# A nanobody against a methyltransferase DNA-binding domain

The starting design is a 121-residue nanobody that rests all three CDR loops on its target, the Methylated-DNA-[protein]-cysteine S-methyltransferase DNA binding domain-containing protein.

Target sequence: MTDETRELIWRTVARIPPGQVATYGQVAREAGLGRRARMVGRALRSLPPGSDVPWHRVVNARGEISLPASGDSGQEQRRRLQAEGIVFSDGRIDLDRFRWQPSLDELLWGPPDP

Starting design: QVQLVESGGGLVQAGDSLRLSCAASGLTSSIFALGWFRQAPGREREFVASILVIIGITYGTDSVKGRFAISRDNAKNTMYLQMNSLKPEDTAVYYCAARTIGFSGELTDYWGQGTQVTVSS

A model of the two together, with the target as the first chain:
């Protein structure tokens, strides 16, 4: 993965507002990477320590935290999301309620309407 | 600063072809997409075609599919719109554009000054 691609992913994640979440697939599409959701995961794992990129706002397609518990990253992600007002029910976030909805103007360059 | 300059417009007859060029300078590694838009008199500017810079996938609006093709020459920092089988309804000012994403996630669009394409019947 090139430095340019990684930076584009990080900048795309920075667009997600507090109190909202995006899926890995959604971030890939918003970064202009098509359906390359795995690249998003790889880019987020390569964040330098102390980064302000809101990696905690990225969840899987089921609304679940998918980061391994190594170093308690999953607990930290949950804590940050809860501090922003995200609600978990049975380990899942209700994406109908909390999913990031970029403006229509931000979508005019992409594929046709969903 | 980013500058986009279109060329290749002109007056042609229905059925003819044209190739528009967009020379770009000042573009950074944060470029999300490059694209073409058009605006006919009395109408809103509309999307024509785009290319995603990293993966090279292209998109085109339905009215131009099969007739127009966007392409990019990275070595010359130039984007093209090949327009075939032109129709009078393709008459418009054509703008090239670039979309970038800033460090804090802000989207910025850059626009050229436009080039006139006129298709007579």
């Amino acid at each position: 993965m090139t430095d340019e691609t990684r930076e584009l992913i990080w900048r795309t994640v920075a667009r997600i507002p507090p109190g909202q979440v995006a899926t890995y697939g959604q971030v890939a599409r918003e970064a202009g990477l098509g359906r390359r959701a795995r690249m998003v995961g790889r880019a987020l794992r390569s964040l330098p320590p102390g980064s302000d990129v809101p990696w905690h706002r990225v969840v899987n397609a089921r609304g679940e935290i998918s980061l391994p518990a190594s170093g308690d990253s999953g607990q930290e992600q949950r804590r940050r999301l809860q501090a922003e007002g995200i609600v978990f029910s049975d380990g899942r976030i209700d994406l109908d309620r909390f999913r990031w909805q970029p403006s229509l103007d931000e979508l005019l360059w992409g594929p046709p309407d969903p | 600063q980013v500058q986009l300059v279109e060329s290749g417009g002109g007056l042609v007859q229905a059925g003819d072809s044209l190739r528009l060029s967009c020379a770009a300078s000042g573009l950074t590694s944060s470029i999300f997409a490059l694209g073409w838009f058009r605006q006919a008199p009395g109408r809103e500017r509309e999307f024509v075609a785009s290319i995603l810079v990293i993966i090279g996938i292209t998109y085109g609006t339905d009215s131009v599919k099969g007739r127009f093709a966007i392409s990019r020459d990275n070595a010359k920092n130039t984007m093209y719109l090949q327009m075939n089988s032109l129709k009078p309804e393709d008459t418009a000012v054509y703008y090239c554009a670039a979309r970038t994403i800033g460090f804090s996630g802000e989207l910025t669009d850059y626009w050229g000054q436009g080039t006139q394409v006129t298709v007579s019947s």

CDR1 and CDR3 meet the target helix bearing Leu8 and Arg11, while CDR2 covers target Gly32 and Leu33. Target Trp109, in a loop near the C-terminus, lies among binder Ala33, Phe37, Phe47, Ala97 and Arg99. Numbering is sequential along each chain, with no antibody scheme.

All structures and binding outcomes here are computed, not measured. Each round alters the working design, the best binder so far, and is compared with it.

## CDR3 and the target's C-terminal segment

Round 1 is A97M+R99I. Both original residues touch target Trp109, and binder Arg99 hydrogen-bonds to the backbone of target Glu106. True or false: this variant binds less well than the working design.

Prediction: True, it binds far less well. No reliable pose emerges. Methionine may crowd the tryptophan, and isoleucine's side chain cannot hydrogen-bond, but either change could be responsible.

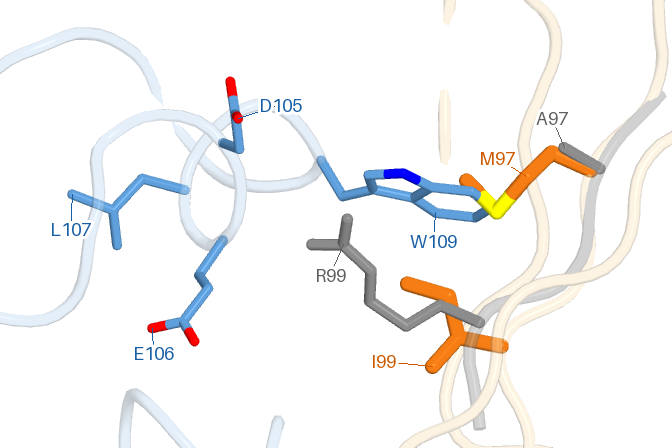
A97M+R99I laid onto the earlier pose near target Glu106 and Trp109, with old side chains gray, new ones orange and target residues blue. Dashes in these pictures mark polar contacts in a single prediction; only those that persist from model to model count as bonds in the text.

Round 2 concerns binder Leu107, which lies against target Arg15 and Glu106. Can I order L107N without worrying about losing binding?

Prediction: No, binding likely drops. The binder's placement becomes uncertain. Leucine probably covers the carbon stems of those charged side chains, a job that suits polar asparagine poorly.

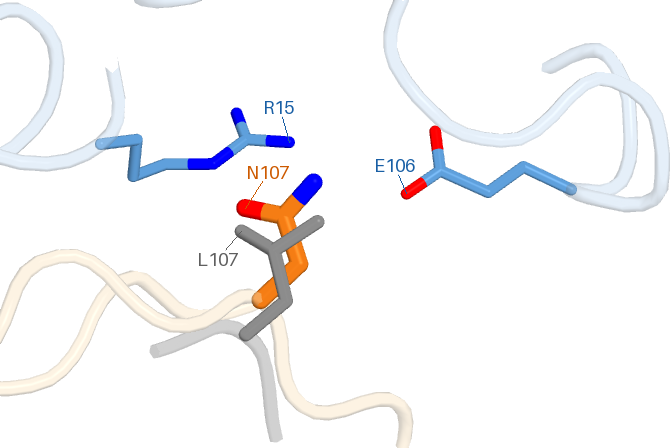
L107N beside target Arg15 and Glu106.

## Along CDR1

Round 3 turns to binder Ser30, which touches and hydrogen-bonds to target Arg11. Could S30L cost the binder some of its grip?

Prediction: No, the grip tightens, and S30L joins the working design. Leucine gives up the hydrogen bond but spans target Glu4, Glu7, Leu8 and Arg11. Target Leu8 also trades binder Ile101 for Phe32 and Ile54 as partners. Broader coverage of the helix seems to outweigh one polar bond.

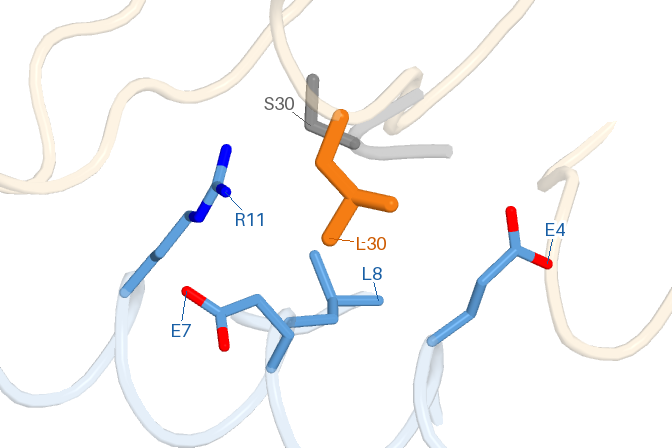
S30L with target Glu4, Glu7, Leu8 and Arg11.

Round 4 replaces binder Ala33, a neighbor of target Trp109. If the A33W variant were made, would it lose grip?

Prediction: Yes, its grip would loosen greatly. The new ring reaches target Trp109, Gly110 and Pro111, while binder Leu107 leaves target Arg15. Despite the added contacts, the bulk may distort the fit around the target's tryptophan.

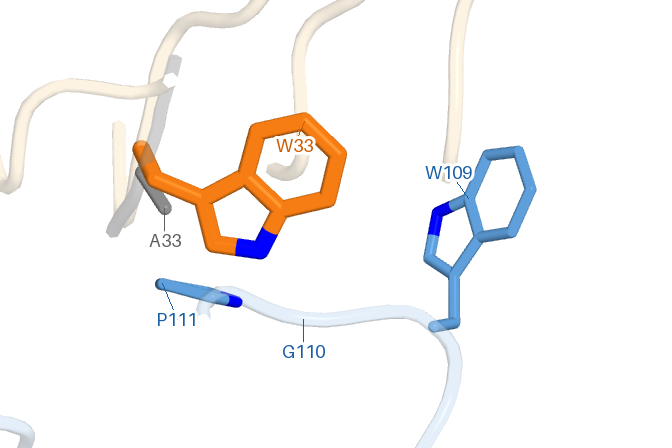
A33W with target Trp109, Gly110 and Pro111.

## Around target Arg11 and Trp109

Round 5 changes binder Gly102, which only grazes target Arg11. True or false: with G102L, the binder no longer binds as well as the working design.

Prediction: True, it binds less well. Leucine hardly engages target Arg11 either, and amid other shifts binder Ile54 loses target Leu8. The loop may need glycine's backbone freedom.

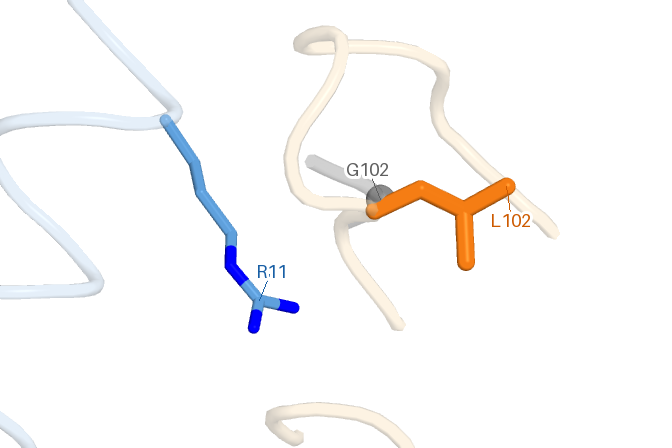
G102L near target Arg11.

Round 6 pairs binder Gly102 with Ser104, which skims target Ala14. Can I order G102D+S104Y without risking binding?

Prediction: No, binding likely drops. Both new residues remain peripheral, and binder Ile101 gains target Arg15, so the contacts do not explain the decline. Losing glycine is again a plausible cause, though tyrosine could contribute.

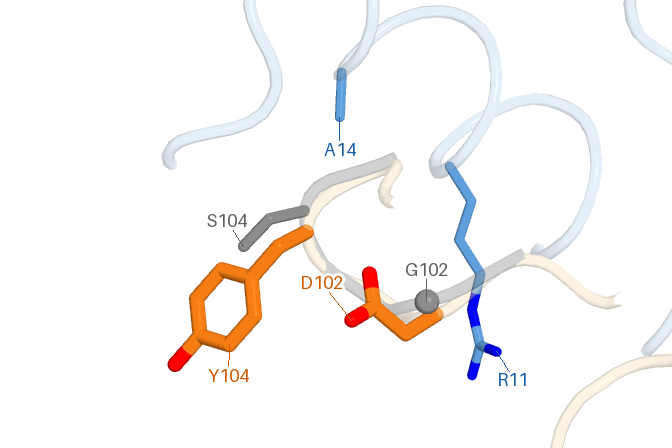
G102D+S104Y near target Arg11 and Ala14.

In round 7, binder Phe32 starts against target Leu8, Ala31 and Gly32, while binder Ala98 scarcely reaches target Trp109. Could F32L+A98V cost some grip?

Prediction: No, the grip tightens greatly, and both changes are kept. Binder Leu32 sits against target Ala31 and Leu108, while binder Val98 stays marginal. Binder Leu52 also reaches target Leu108, and binder Arg99 adds a hydrogen bond to the backbone of target Asp105. The smaller leucine may let the target's C-terminal segment settle closer, or valine may brace CDR3; their contributions cannot be separated.

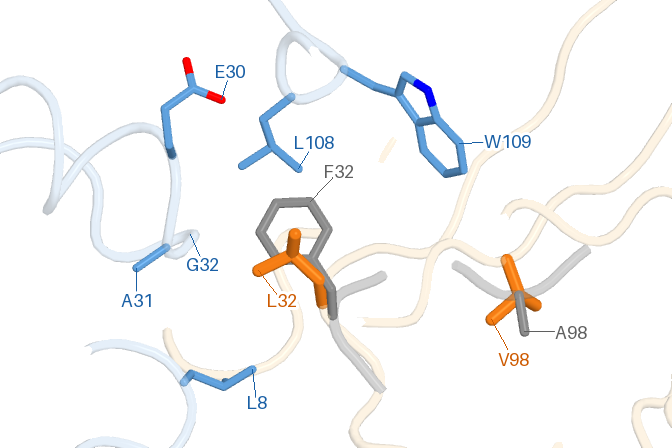
F32L+A98V with target Leu8, Ala31, Gly32, Leu108 and Trp109.

Round 8 involves binder Ile101, which contacts target Arg11 and Arg15 and hydrogen-bonds to the former through its backbone. If I101L were made, would it lose grip?

Prediction: Yes, its grip would loosen sharply. Leucine keeps the bond but exchanges target Arg15 for Leu8, and binder Leu32 and Leu52 both lose target Leu108. Isoleucine branches next to the backbone, which may help set the loop's shape.

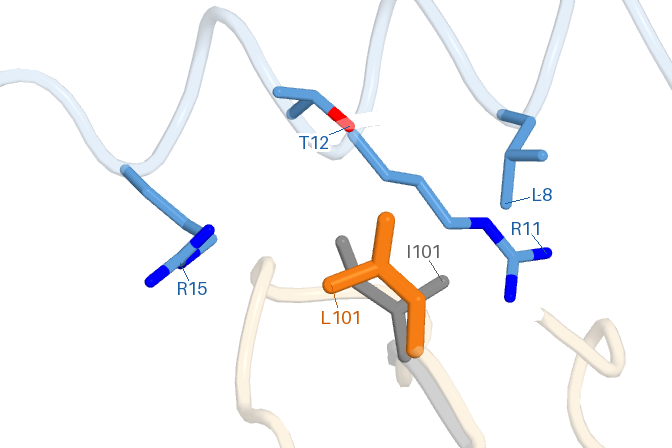
I101L with target Leu8, Arg11, Thr12 and Arg15.

Round 9 changes binder Gly35, just within reach of target Trp109. True or false: G35Y weakens binding.

Prediction: True, and severely. The model finds no convincing arrangement of the complex. Glycine probably leaves room for the tryptophan that a tyrosine ring would take away.

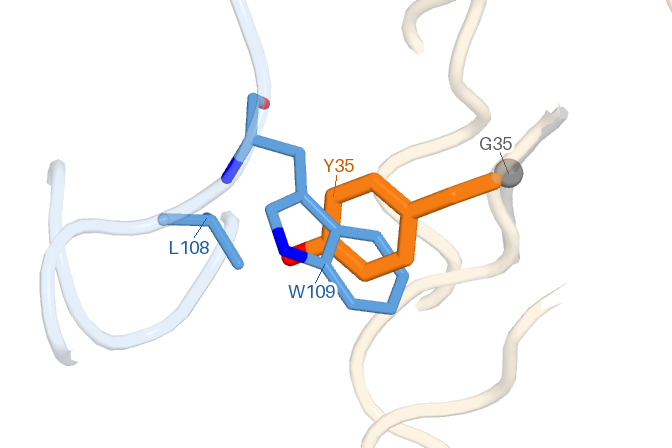
G35Y laid onto the earlier pose beside target Leu108 and Trp109.

## CDR2 and CDR3 at the target's helices

In round 10, binder Ile55 begins against target Leu33 and Arg36, and binder Phe103 brushes target Glu7 and Arg11. Can I order I55L+F103R without worrying about losing binding?

Prediction: Yes, binding should improve, and the pair is carried forward. Binder Leu55 keeps the same partners, while binder Arg103 forms a salt bridge with target Glu7 despite the nearby positive charge of target Arg11. Binder Ile54 gains target Ile9 and Gly32, though it and binder Leu30 leave target Glu4. Charge pairing, repacking or both could explain the gain.

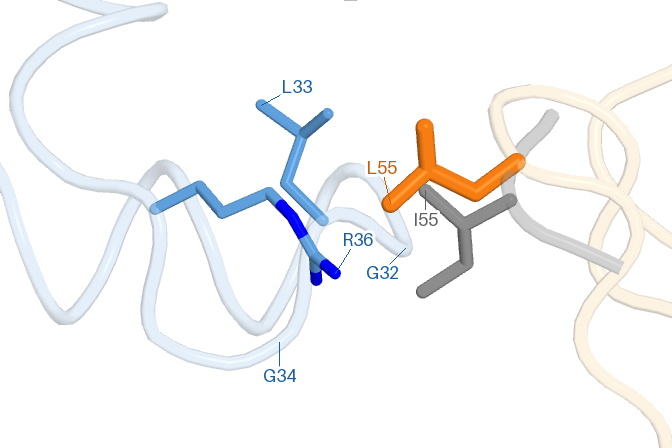
I55L with target Gly32, Leu33, Gly34 and Arg36.

Round 11 takes binder Gly105, in faint contact with target Arg11, Ala14 and Arg15. Could G105E cost the binder some grip?

Prediction: Yes, the grip loosens greatly, with no dependable pose. The nearby arginines might attract glutamate, but space or backbone geometry probably matters more here.

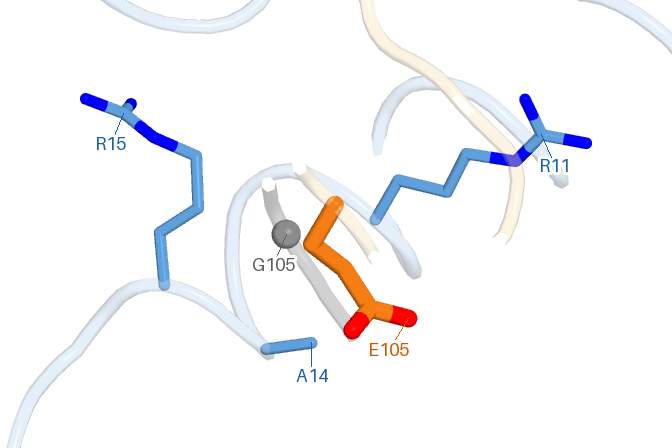
G105E near target Arg11, Ala14 and Arg15.

Round 12 revisits binder Ile101, still against target Arg11 and Arg15. If I101L were made in the updated working design, would it lose grip?

Prediction: Yes, its grip would again loosen sharply. Leucine retains the backbone bond and touches target Leu8, Arg11, Thr12 and Arg15. However, binder Arg103 loses its salt bridge, and binder Ile54 leaves target Ile9 and Gly32. In both settings, leucine seems to disturb the fit elsewhere.

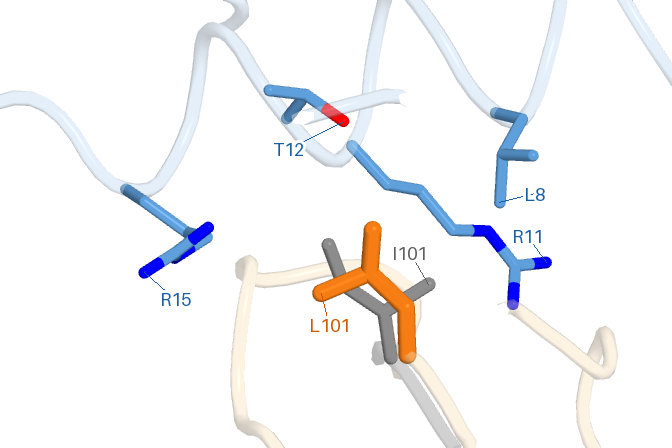
I101L beside target Leu8, Arg11, Thr12 and Arg15.

Round 13 combines binder Gly105, at the edge of the target helix, with binder Leu107, which rests on target Arg15 and Glu106. True or false: G105K+L107F binds less well than the working design.

Prediction: True, far less well. The binder cannot be placed with confidence. Neither change is isolated, but the result fits earlier hints that these positions prefer glycine and leucine.

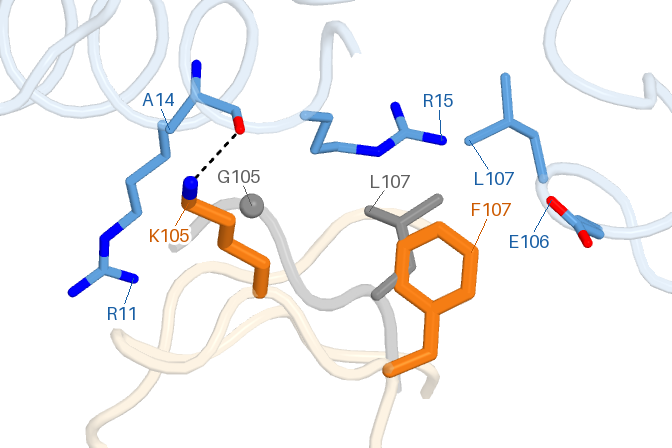
G105K+L107F near target Arg11, Ala14, Arg15 and Glu106.

## CDR2 and its neighboring loops

In round 14, binder Val53 starts by grazing target Glu4, while binder Ile54 nestles among target Thr5, Leu8, Ile9, Ala31, Gly32 and Leu33. Can I order V53N+I54K without risking binding?

Prediction: No, binding likely drops. Asparagine finds no lasting partner, and lysine leaves the patch for a salt bridge with target Glu4. That bridge apparently cannot repay the lost nonpolar packing, although V53N may share the blame.

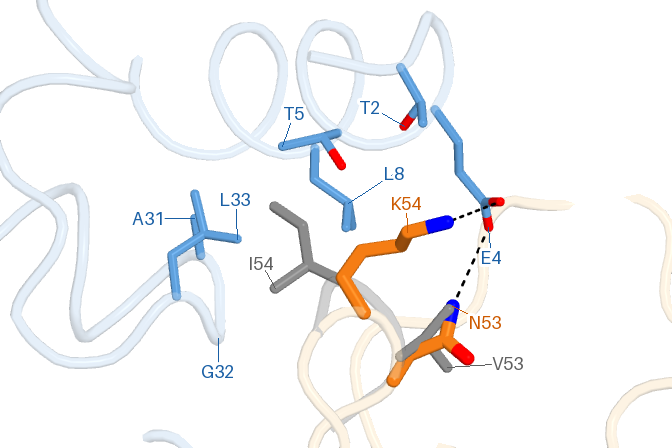
V53N+I54K with target Glu4, Thr5, Leu8 and Leu33.

Round 15 alters binder Leu32, against target Ala31 and Leu108, and binder Ser104, just touching target Ala14. Could L32N+S104Y cost some grip?

Prediction: Yes, the grip loosens. Asparagine contacts target Leu8 instead, tyrosine merely brushes target Ala14 and Asp52, and binder Arg103 loses its salt bridge. Lost hydrophobic contact with target Leu108 is a plausible cause, but S104Y is not tested alone.

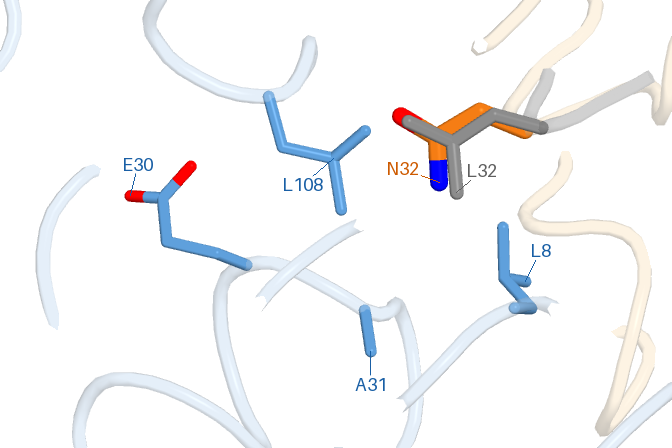
L32N with target Leu8, Glu30, Ala31 and Leu108.

Round 16 returns to binder Ile54, in its patch between target Leu8 and Leu33. If I54P were made, would it lose grip?

Prediction: No, its grip would tighten, and I54P is kept. Proline contacts target Thr5, Leu8, Gly32 and Leu33, and its backbone hydrogen-bonds to that threonine. Binder Leu32, Leu55 and Ile57 gain target Leu8, Met39 and Leu33, respectively, although binder Arg103 loses its salt bridge. Proline may hold CDR2 in a suitable shape while keeping the patch nonpolar.

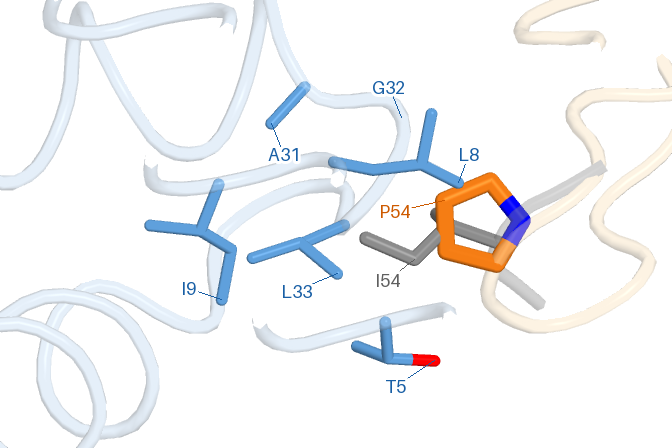
I54P with target Thr5, Leu8, Gly32 and Leu33.

In round 17, binder Tyr59 begins against target Gly110 and Pro111. Binder Arg99 flanks target Trp109 and hydrogen-bonds to the backbone of target Asp105, Glu106 and Leu107. True or false: Y59A+R99L weakens binding.

Prediction: True, by a wide margin. No trustworthy pose remains. Removing both an aromatic ring and a hydrogen-bond donor probably leaves the target's C-terminal segment unsupported, though each change's share is unknown.

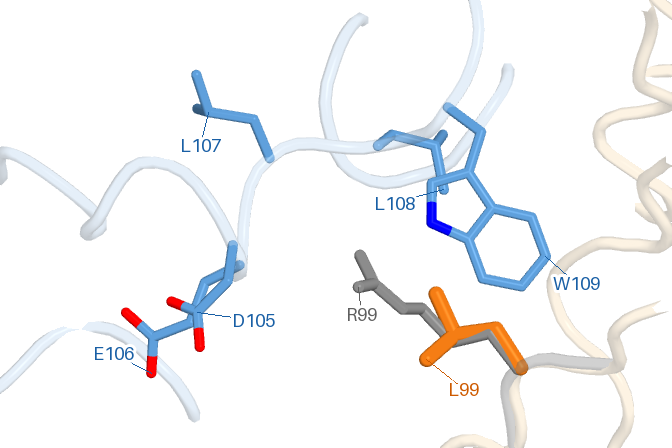
R99L laid onto the earlier pose near target Asp105, Glu106, Leu107 and Trp109.

## The whole interface

The best design comes from round 16 and carries S30L+F32L+I54P+I55L+A98V+F103R. It is predicted to bind far better than the starting design, with a confidently modelled interface.

Final design: QVQLVESGGGLVQAGDSLRLSCAASGLTSLILALGWFRQAPGREREFVASILVPLGITYGTDSVKGRFAISRDNAKNTMYLQMNSLKPEDTAVYYCAVRTIGRSGELTDYWGQGTQVTVSS

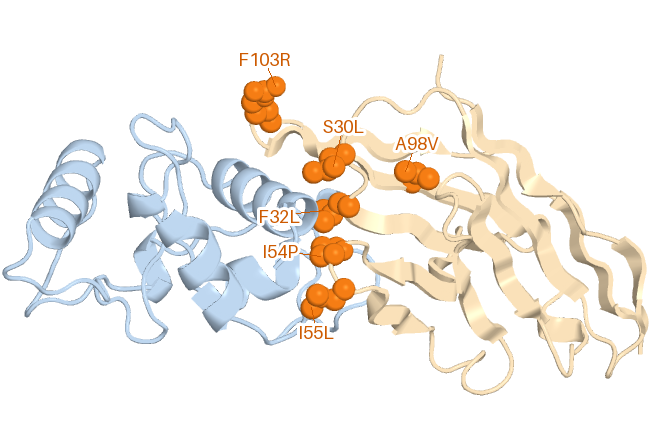
The final complex, with the target pale blue, the binder pale orange and side chains that differ from the start as orange spheres.

The predictions favor a binder that leaves room for target Trp109, with small residues at binder positions 33, 35 and probably 97, beside aromatic Phe37 and Phe47. Binder Arg99 and Ser50 supply hydrogen bonds to the target backbone there, and binder Tyr59 covers target Gly110 and Pro111.

Elsewhere they favor nonpolar side chains of particular shapes: binder Leu30 and Ile101 along the target's Arg11 helix, binder Leu32 between target Leu8 and Leu108, binder Pro54 and Leu55 over target Leu33, and binder Leu107 between target Arg15 and Glu106. Binder Leu32, Leu55, Val98 and Arg103 arrive in pairs, so their individual value is uncertain.

The predictions discourage crowding the tryptophan, replacing binder Gly102 or Gly105, swapping binder Ile101 for leucine, and trading nonpolar packing for polar or charged groups. Added contacts appear useful only when the rest of the interface still fits.